# Binding a mixed polar and hydrophobic face of Cas2

A surface that mixes hydrophobic patches with charged groups poses two chemical problems at once. A binder must cover the nonpolar side chains closely, yet supply partners for the polar groups it takes away from water. The target here is the CRISPR-associated endonuclease Cas2 from Enterococcus cecorum, and the binder is a 74-residue minibinder. All structures and effects on binding are a prediction model's estimates, presumably reasonable but never measured.

Target sequence: MMLLVCFDLPRDTKEKRKDARKFRQRLLDMGFTLKQYSLYERPIQRSDVKEKIIAELTEKLPKYGLITVYTLPDDVNDEQLQILGENAVKKSSRFAKFVIL

Starting binder: NDEEDAPPWRDLEDPEDRALYMEAMVYLYIEARSKNSERAQEYLSEALSRLRKLIKKGMSIEQALSLVAAAMSQ

In silico complex, binder last:
């Protein structure tokens, strides 16, 4: 089983760039490996490990951006966790929020 | 400093376009690693759906091919 985290975090200010760097470092500290631009992966063997990782991520989310989490079983369906926050940046709001499906 | 995490969609102004690009990249990445050919076709279909939307919104075919090429480098 593989856990993928992909994100679009704003970088238009020094503070936002610092927050994005902190989030990336947190992923590395949690055992994720960078694979492509803003795409990190971590192997997991059990669903309880998945739940623990998601809980840790949601504890210290960046204020702005979109973070998506995908669960890849070895041979079966992907489970997609959508995190919505784009309206804060896109329309007039400045805050990203996470939606766990 | 931040060069390794400079996603190609960062220059797209519309957050919806950035989300489409990001999702296309993810599905291409998943497709390239899938060991199940039926699932690989589904992931490719999801990626192509997003790329078609981006092309209709003004993405060049060259940009779309670059995204595919980057995903295949895995």

In the starting model, the binder's N-terminal loop lies near target R11, R24, Y37 and S38. Its first helix crosses target strands bearing L4, C6, L39 and Y70, flanked by the acidic D8 and E41. Each step applies a set of swaps to the binder and compares the result with the working design, the best one so far.

## The N-terminal loop and helix 1

Step 1 combines D5E, A6H, R18A and I30E, and comes out far behind in the prediction. No reliable bound arrangement emerges, so only the old contacts offer clues. Binder D5 pairs with target R24 and hydrogen-bonds to S38, while binder R18 pairs with target D8. Alanine cannot keep that second salt bridge, and glutamate at 30 would put a charge against target L4 and L72. Either could be costly.

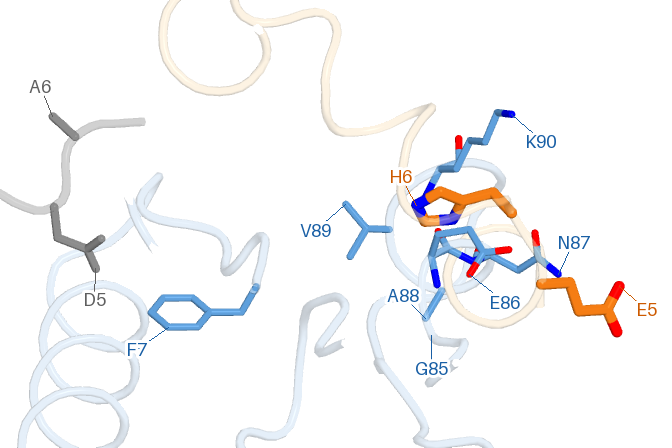
D5E and A6H with target F7 and G85 to K90, with old side chains in gray, new ones in orange and target residues in blue. Only one of the repeated predictions is pictured each time, with dashes for its possible hydrogen bonds; the text follows the consensus of the predictions, so the two can differ.

Step 2, D5F with R18N, is predicted to destabilize the complex severely, and the binder's position becomes uncertain. Phenylalanine cannot reproduce the side-chain bonds from binder D5 to target R24 and S38, and asparagine has no charge to offer target D8. The loss of these salt bridges is a plausible cause.

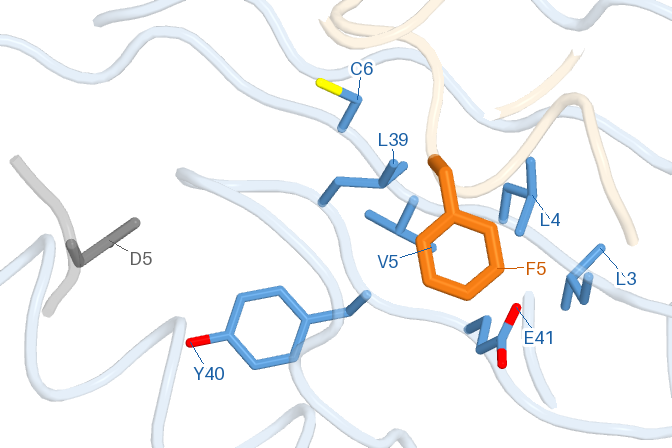
D5F with target L3 to C6 and L39 to E41.

In step 3, E4Y, A6I, R39E and Q74F are expected to reduce affinity greatly, leaving no dependable model of the complex. Binder E4, A6 and R39 only graze the target, and Q74 rests against target Q36. These modest contacts do not explain so large a loss.

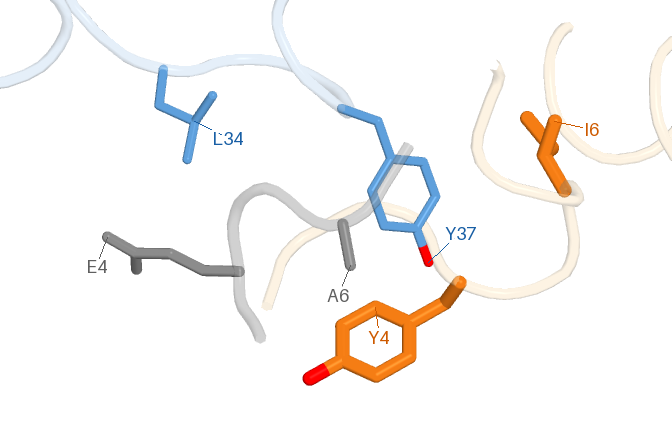
E4Y and A6I with target L34 and Y37.

Step 4 introduces D14P, E16K, A19T and M25F, which are predicted to weaken binding sharply. The binder no longer docks convincingly. Of these binder residues, only M25 makes substantial contact, against target L39. A rigid ring may fit there less well than flexible methionine, although the other swaps could disturb the start of helix 1.

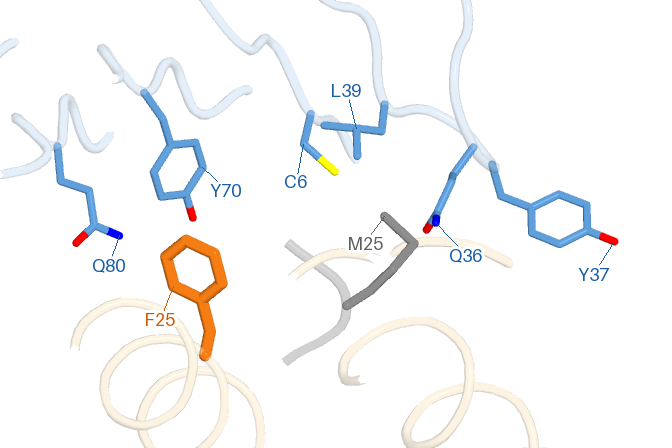
M25F with target C6, Q36, Y37, L39, Y70 and Q80.

## The rim and the strand-facing surface

Step 5 pairs E4D with A71S and comes out about level in the prediction. The shortened acid at binder position 4 trades a faint contact with target L34 for one with Y37, and position 71 loses its slight touch on target Q36. Neither contributes much in this pose, and the starting binder remains the working design.

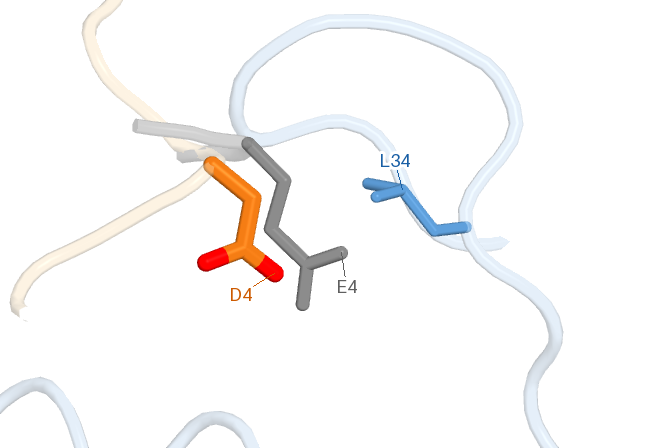
E4D with target L34.

With D2E, R18K, Y29F and A70H, step 6 falls far behind in the prediction and yields no trustworthy pose. The swaps at 2 and 18 keep their charges but alter the geometry available for salt bridges to target R11, R24 and D8. Binder Y29 lies against target L4, K35, Q36 and L39 and hydrogen-bonds to E41, a bond phenylalanine cannot make. Conservative swaps can thus remove specific chemistry, though no single one can be blamed here.

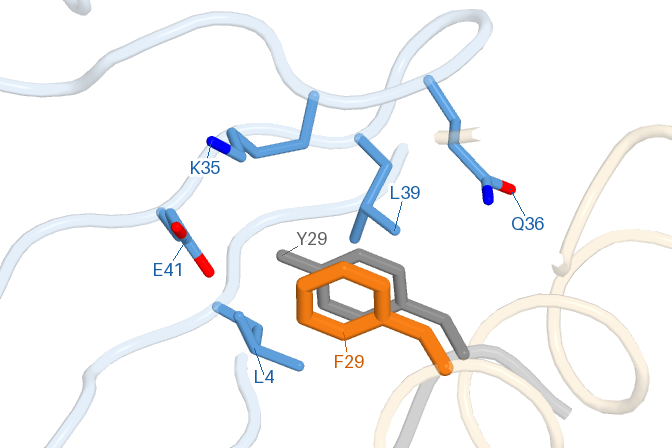
Y29F with target L4, K35, Q36, L39 and E41.

Step 7 makes E23Y and Y27G, and is expected to reduce affinity substantially. The binding mode becomes unclear, although binder E23 only brushes target Y70, and binder Y27 only skims D78 and Q80. The contacts give little explanation, but glycine may loosen the helix that carries much of the interface.

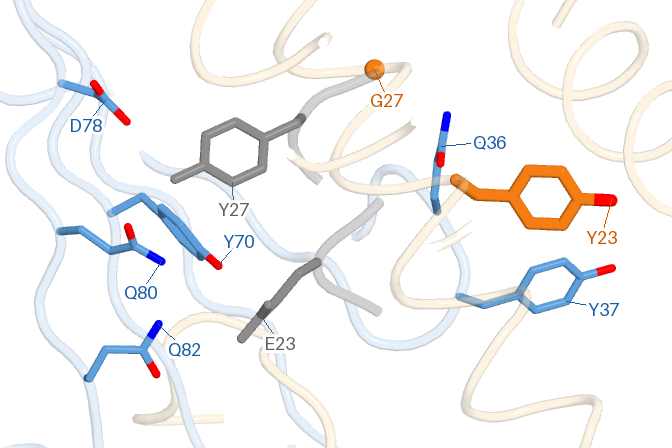
Y27G and E23Y with target Q36, Y37, Y70, D78, Q80 and Q82.

D5E, A6K and Y27L, in step 8, are predicted to destabilize the complex heavily, with no credible placement of the binder. In this pose, binder D5 engages target R24 and both the backbone and side chain of S38. An extra methylene could upset that arrangement, and the other swaps affect only marginal contacts.

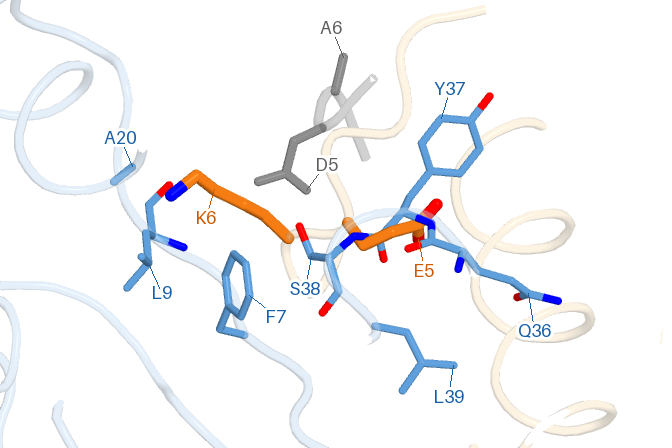
D5E and A6K with target F7, L9, A20 and Q36 to L39.

Step 9 combines P15N and Y29F and is predicted to weaken binding greatly, again without a well-defined complex. Binder P15 has no lasting target contact, so suspicion falls on the missing hydroxyl at 29 and its bond to target E41. An effect of P15N on the binder's fold remains possible.

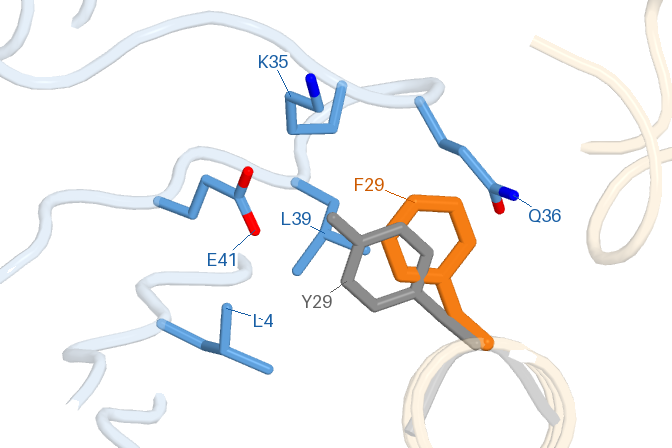
Y29F beside target L4, K35, Q36, L39 and E41.

In step 10, D2F, W9H, E16T and Y29V come out far behind in the prediction, and the pose is unresolved. Phenylalanine removes the charge that binder D2 offers target R11 and R24. Histidine is smaller than binder W9, which touches target D8 and S38, and valine lacks both the ring and the hydroxyl of binder Y29. These losses may well add up.

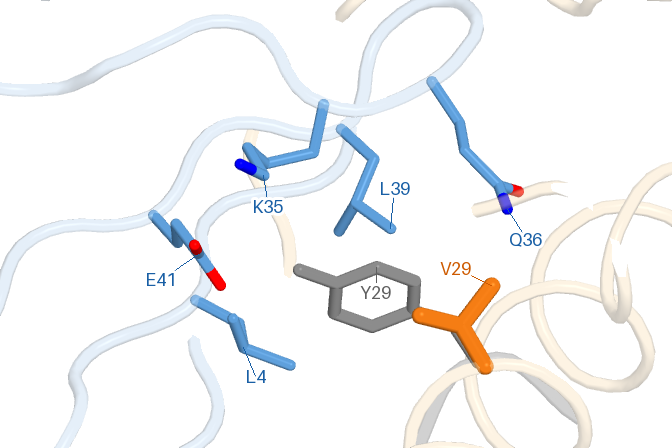
Y29V with target L4, K35, Q36, L39 and E41.

## The N-terminal loop and the far end of helix 1

Step 11 brings together E3P, E4D, P7S and E13K, and is predicted to strengthen binding. The pose shifts. Binder P3 now meets target R24 and L34, which E3 does not. Binder D4, replacing a peripheral glutamate, settles against target F7, pairs with R24 and hydrogen-bonds to Y40 and to the backbone and side chain of S38. Binder S7 also bonds to target S38, while K13 stays off the interface.

Binder D5 gives up its bonds to target S38 and forms a salt bridge with R11, so D4 has largely taken over its job. E4D has no such effect in step 5, which suggests that it needs the accompanying loop changes. All four swaps enter the working design.

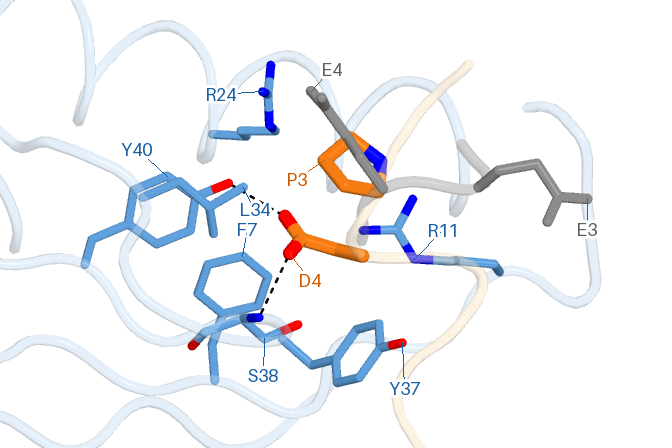
E4D and E3P with target F7, R11, R24, L34, Y37, S38 and Y40.

Step 12, V26M with R33T, is expected to reduce affinity markedly, and the model cannot place the binder with certainty. Binder V26 sits against target C6 and Y70, where a longer side chain may crowd the fit. Threonine cannot keep the salt bridge from binder R33 to target E41.

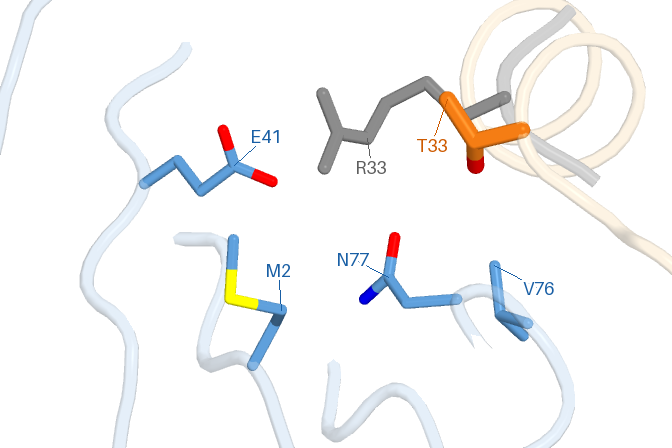
R33T with target M2, E41, V76 and N77.

W9M and N36S, the swaps of step 13, are predicted to stabilize the complex greatly. The pose shifts again. Binder M9 still touches target D8, but lacks the tryptophan's hydrogen bond to it and its contact with S38. Binder R10 gains a salt bridge to target D8, and binder M22 now touches that residue too. Binder S36 forms a backbone hydrogen bond to target N77, where N36 has no steady contact.

Binder D4 and S7 lose their bonds to the target S38 side chain, and contact with target Y37 passes from binder P8 to S7. Removing the bulky indole may allow better charge pairing around target D8, but neither swap is tested alone. Both are carried forward.

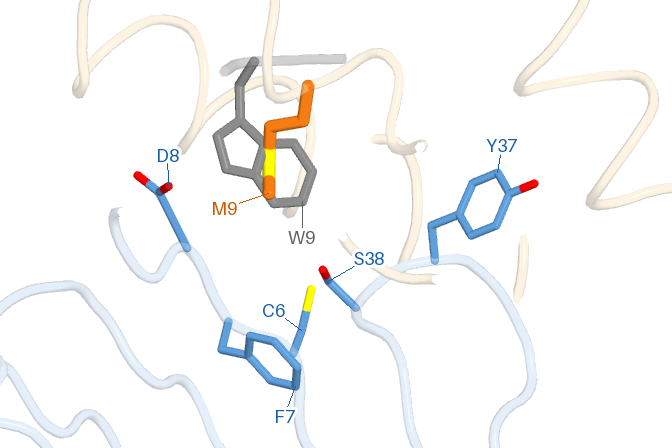
W9M with target C6, F7, D8, Y37 and S38.

## The middle of helix 1 and the flanking contacts

Step 14 applies D5E, M25Q and A71S, and comes out ahead in the prediction. Binder Q25 keeps methionine's contacts with target Q36 and L39, and adds hydrogen bonds to Q36 and the Y37 backbone. A similarly sized side chain with a polar tip suits this boundary and is the likeliest source of the gain.

Binder E5 touches target R11 without the earlier salt bridge. Binder position 71 loses a backbone bond to target Q36, and binder D2 loses its pairing with target R24. D5E may be tolerated now, unlike in steps 1 and 8, because position 5 no longer holds target S38. This variant becomes the working design.

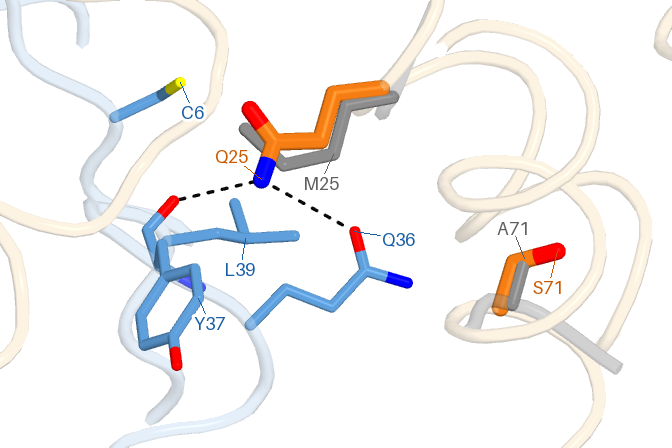
M25Q and A71S with target C6, Q36, Y37 and L39.

Step 15 makes E5P, Y29D and A70R, which are predicted to weaken binding drastically and leave no reliable pose. Binder Y29 at this stage covers target L4, K35, L39 and L72 while bonding to E41. Aspartate would strip that cover and bring a like charge toward target E41. Proline may also constrain the loop near target R11.

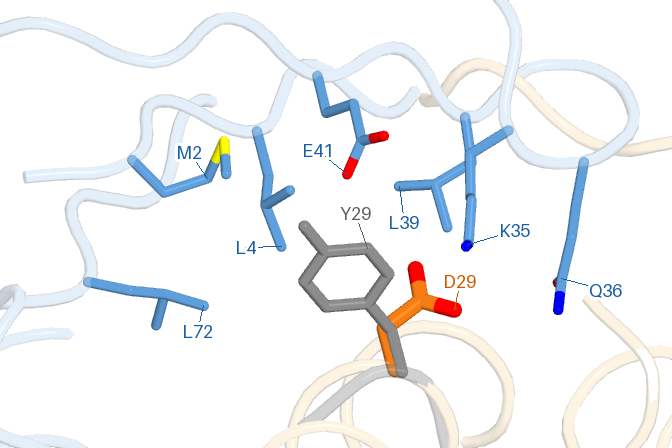
Y29D with target M2, L4, K35, Q36, L39, E41 and L72.

In step 16, A6K and A70V are expected to leave affinity essentially unchanged. Binder K6 touches target Y37 as alanine does, and V70 makes fuller contact with target Q36. Binder S71 gains a bond to target Q36, while binder Y43 loses one to the target L81 backbone. The changes appear to cancel, and neither swap is kept.

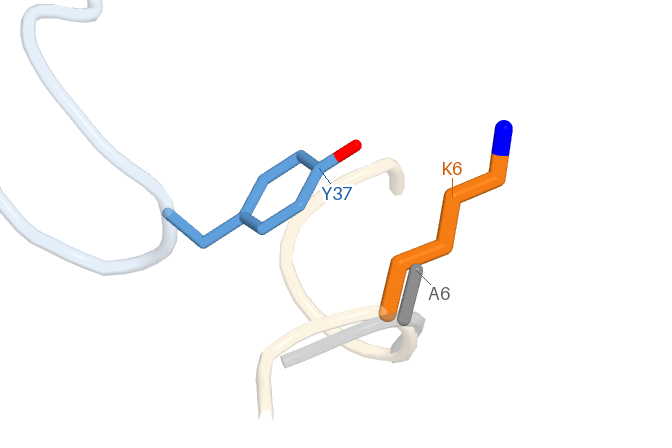
A6K with target Y37.

Step 17 combines P3Y, R10S, M22L and Y29S, and lands far behind in the prediction, with its docking in doubt. Serines remove the salt bridge from binder R10 to target D8 and the broad contact of binder Y29. Branched leucine may not follow binder M22 across target C6, F7, D8 and L66, and tyrosine alters the P3 contact with target R24. The damage cannot be apportioned.

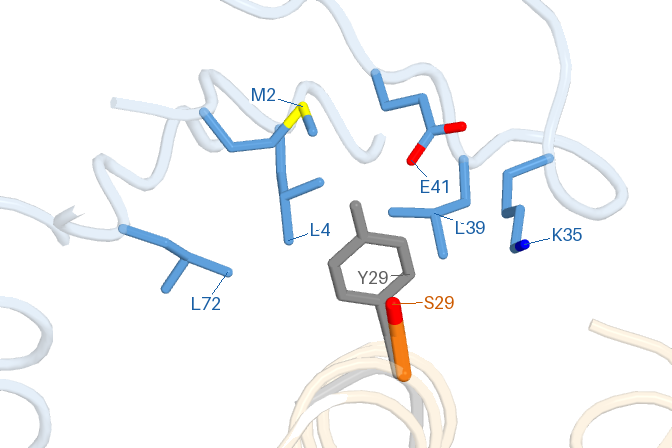
Y29S with target M2, L4, K35, L39, E41 and L72.

## The chain termini

D2E and Q74R, in step 18, are predicted to destabilize the complex strongly, and no convincing pose survives. Binder D2 pairs with target R11 and touches R21, so a longer acid may sit poorly. Binder Q74 rests on target K35, which could repel an arginine.

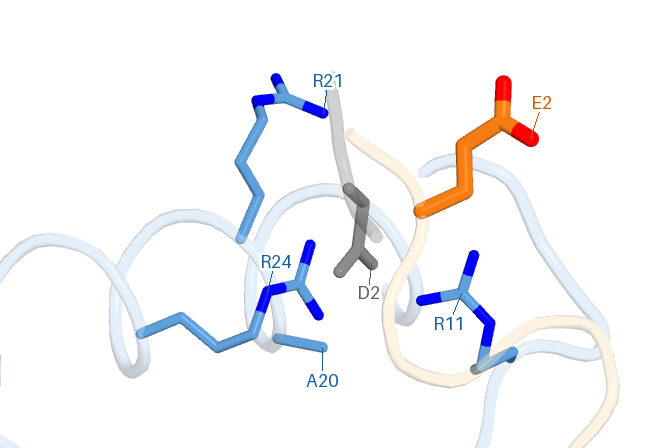
D2E with target R11, A20, R21 and R24.

Step 19 pairs N1S with E5Y and is expected to reduce affinity greatly. Binder position 1 stays marginal, and Y5 touches target R11 and R17. Binder I30 and Y43 even gain contacts with target V76. The contacts do not account for the result, although losing an acid beside target arginines may matter.

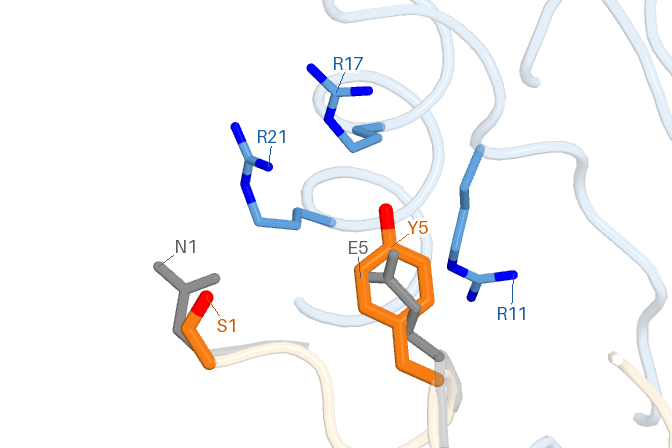
E5Y and N1S with target R11, R17 and R21.

## The resulting interface

The best design is that of step 14, which carries E3P, E4D, D5E, P7S, W9M, E13K, M25Q, N36S and A71S. It comes out far ahead of the start in the prediction, with a confidently modelled interface.

Final binder: NDPDEASPMRDLKDPEDRALYMEAQVYLYIEARSKSSERAQEYLSEALSRLRKLIKKGMSIEQALSLVAASMSQ

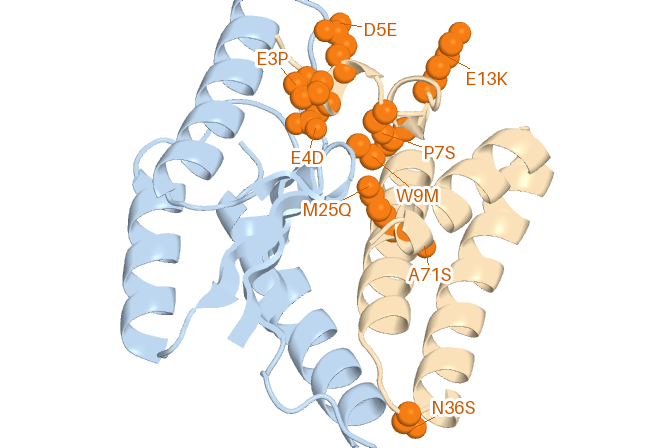
The whole final complex, with the target in pale blue, the binder in pale orange and side chains that differ from the start as orange spheres.

The predictions favor a nonpolar center on helix 1, with binder M22, V26 and I30 covering target C6, F7, L66, Y70 and L72. Binder Y29 supplies a ring for target L4 and L39 and a hydroxyl for E41. Every variant replacing it falls far behind in the prediction, though always with other swaps present. At binder position 25, the models favor glutamine, which covers target L39 while bonding to Q36 and the Y37 backbone.

Around this center, the predictions favor matched charges and short hydrogen-bonding groups. Binder R10 and R18 pair with target D8, beside a flexible methionine at binder position 9. The loop presents D2 and E5 to target R11, P3 to R24, and D4 to S38 and Y40. Binder positions 6 and 70 appear more tolerant, at least of lysine and valine.

As most swaps come in groups, the cautions remain inferences. The predictions argue against charges at binder positions 29 and 30, aromatics in place of the loop's acids, glycine within helix 1, and removal of the arginines facing target D8. Even a change in an acid's length is best judged against the pose the loop currently adopts.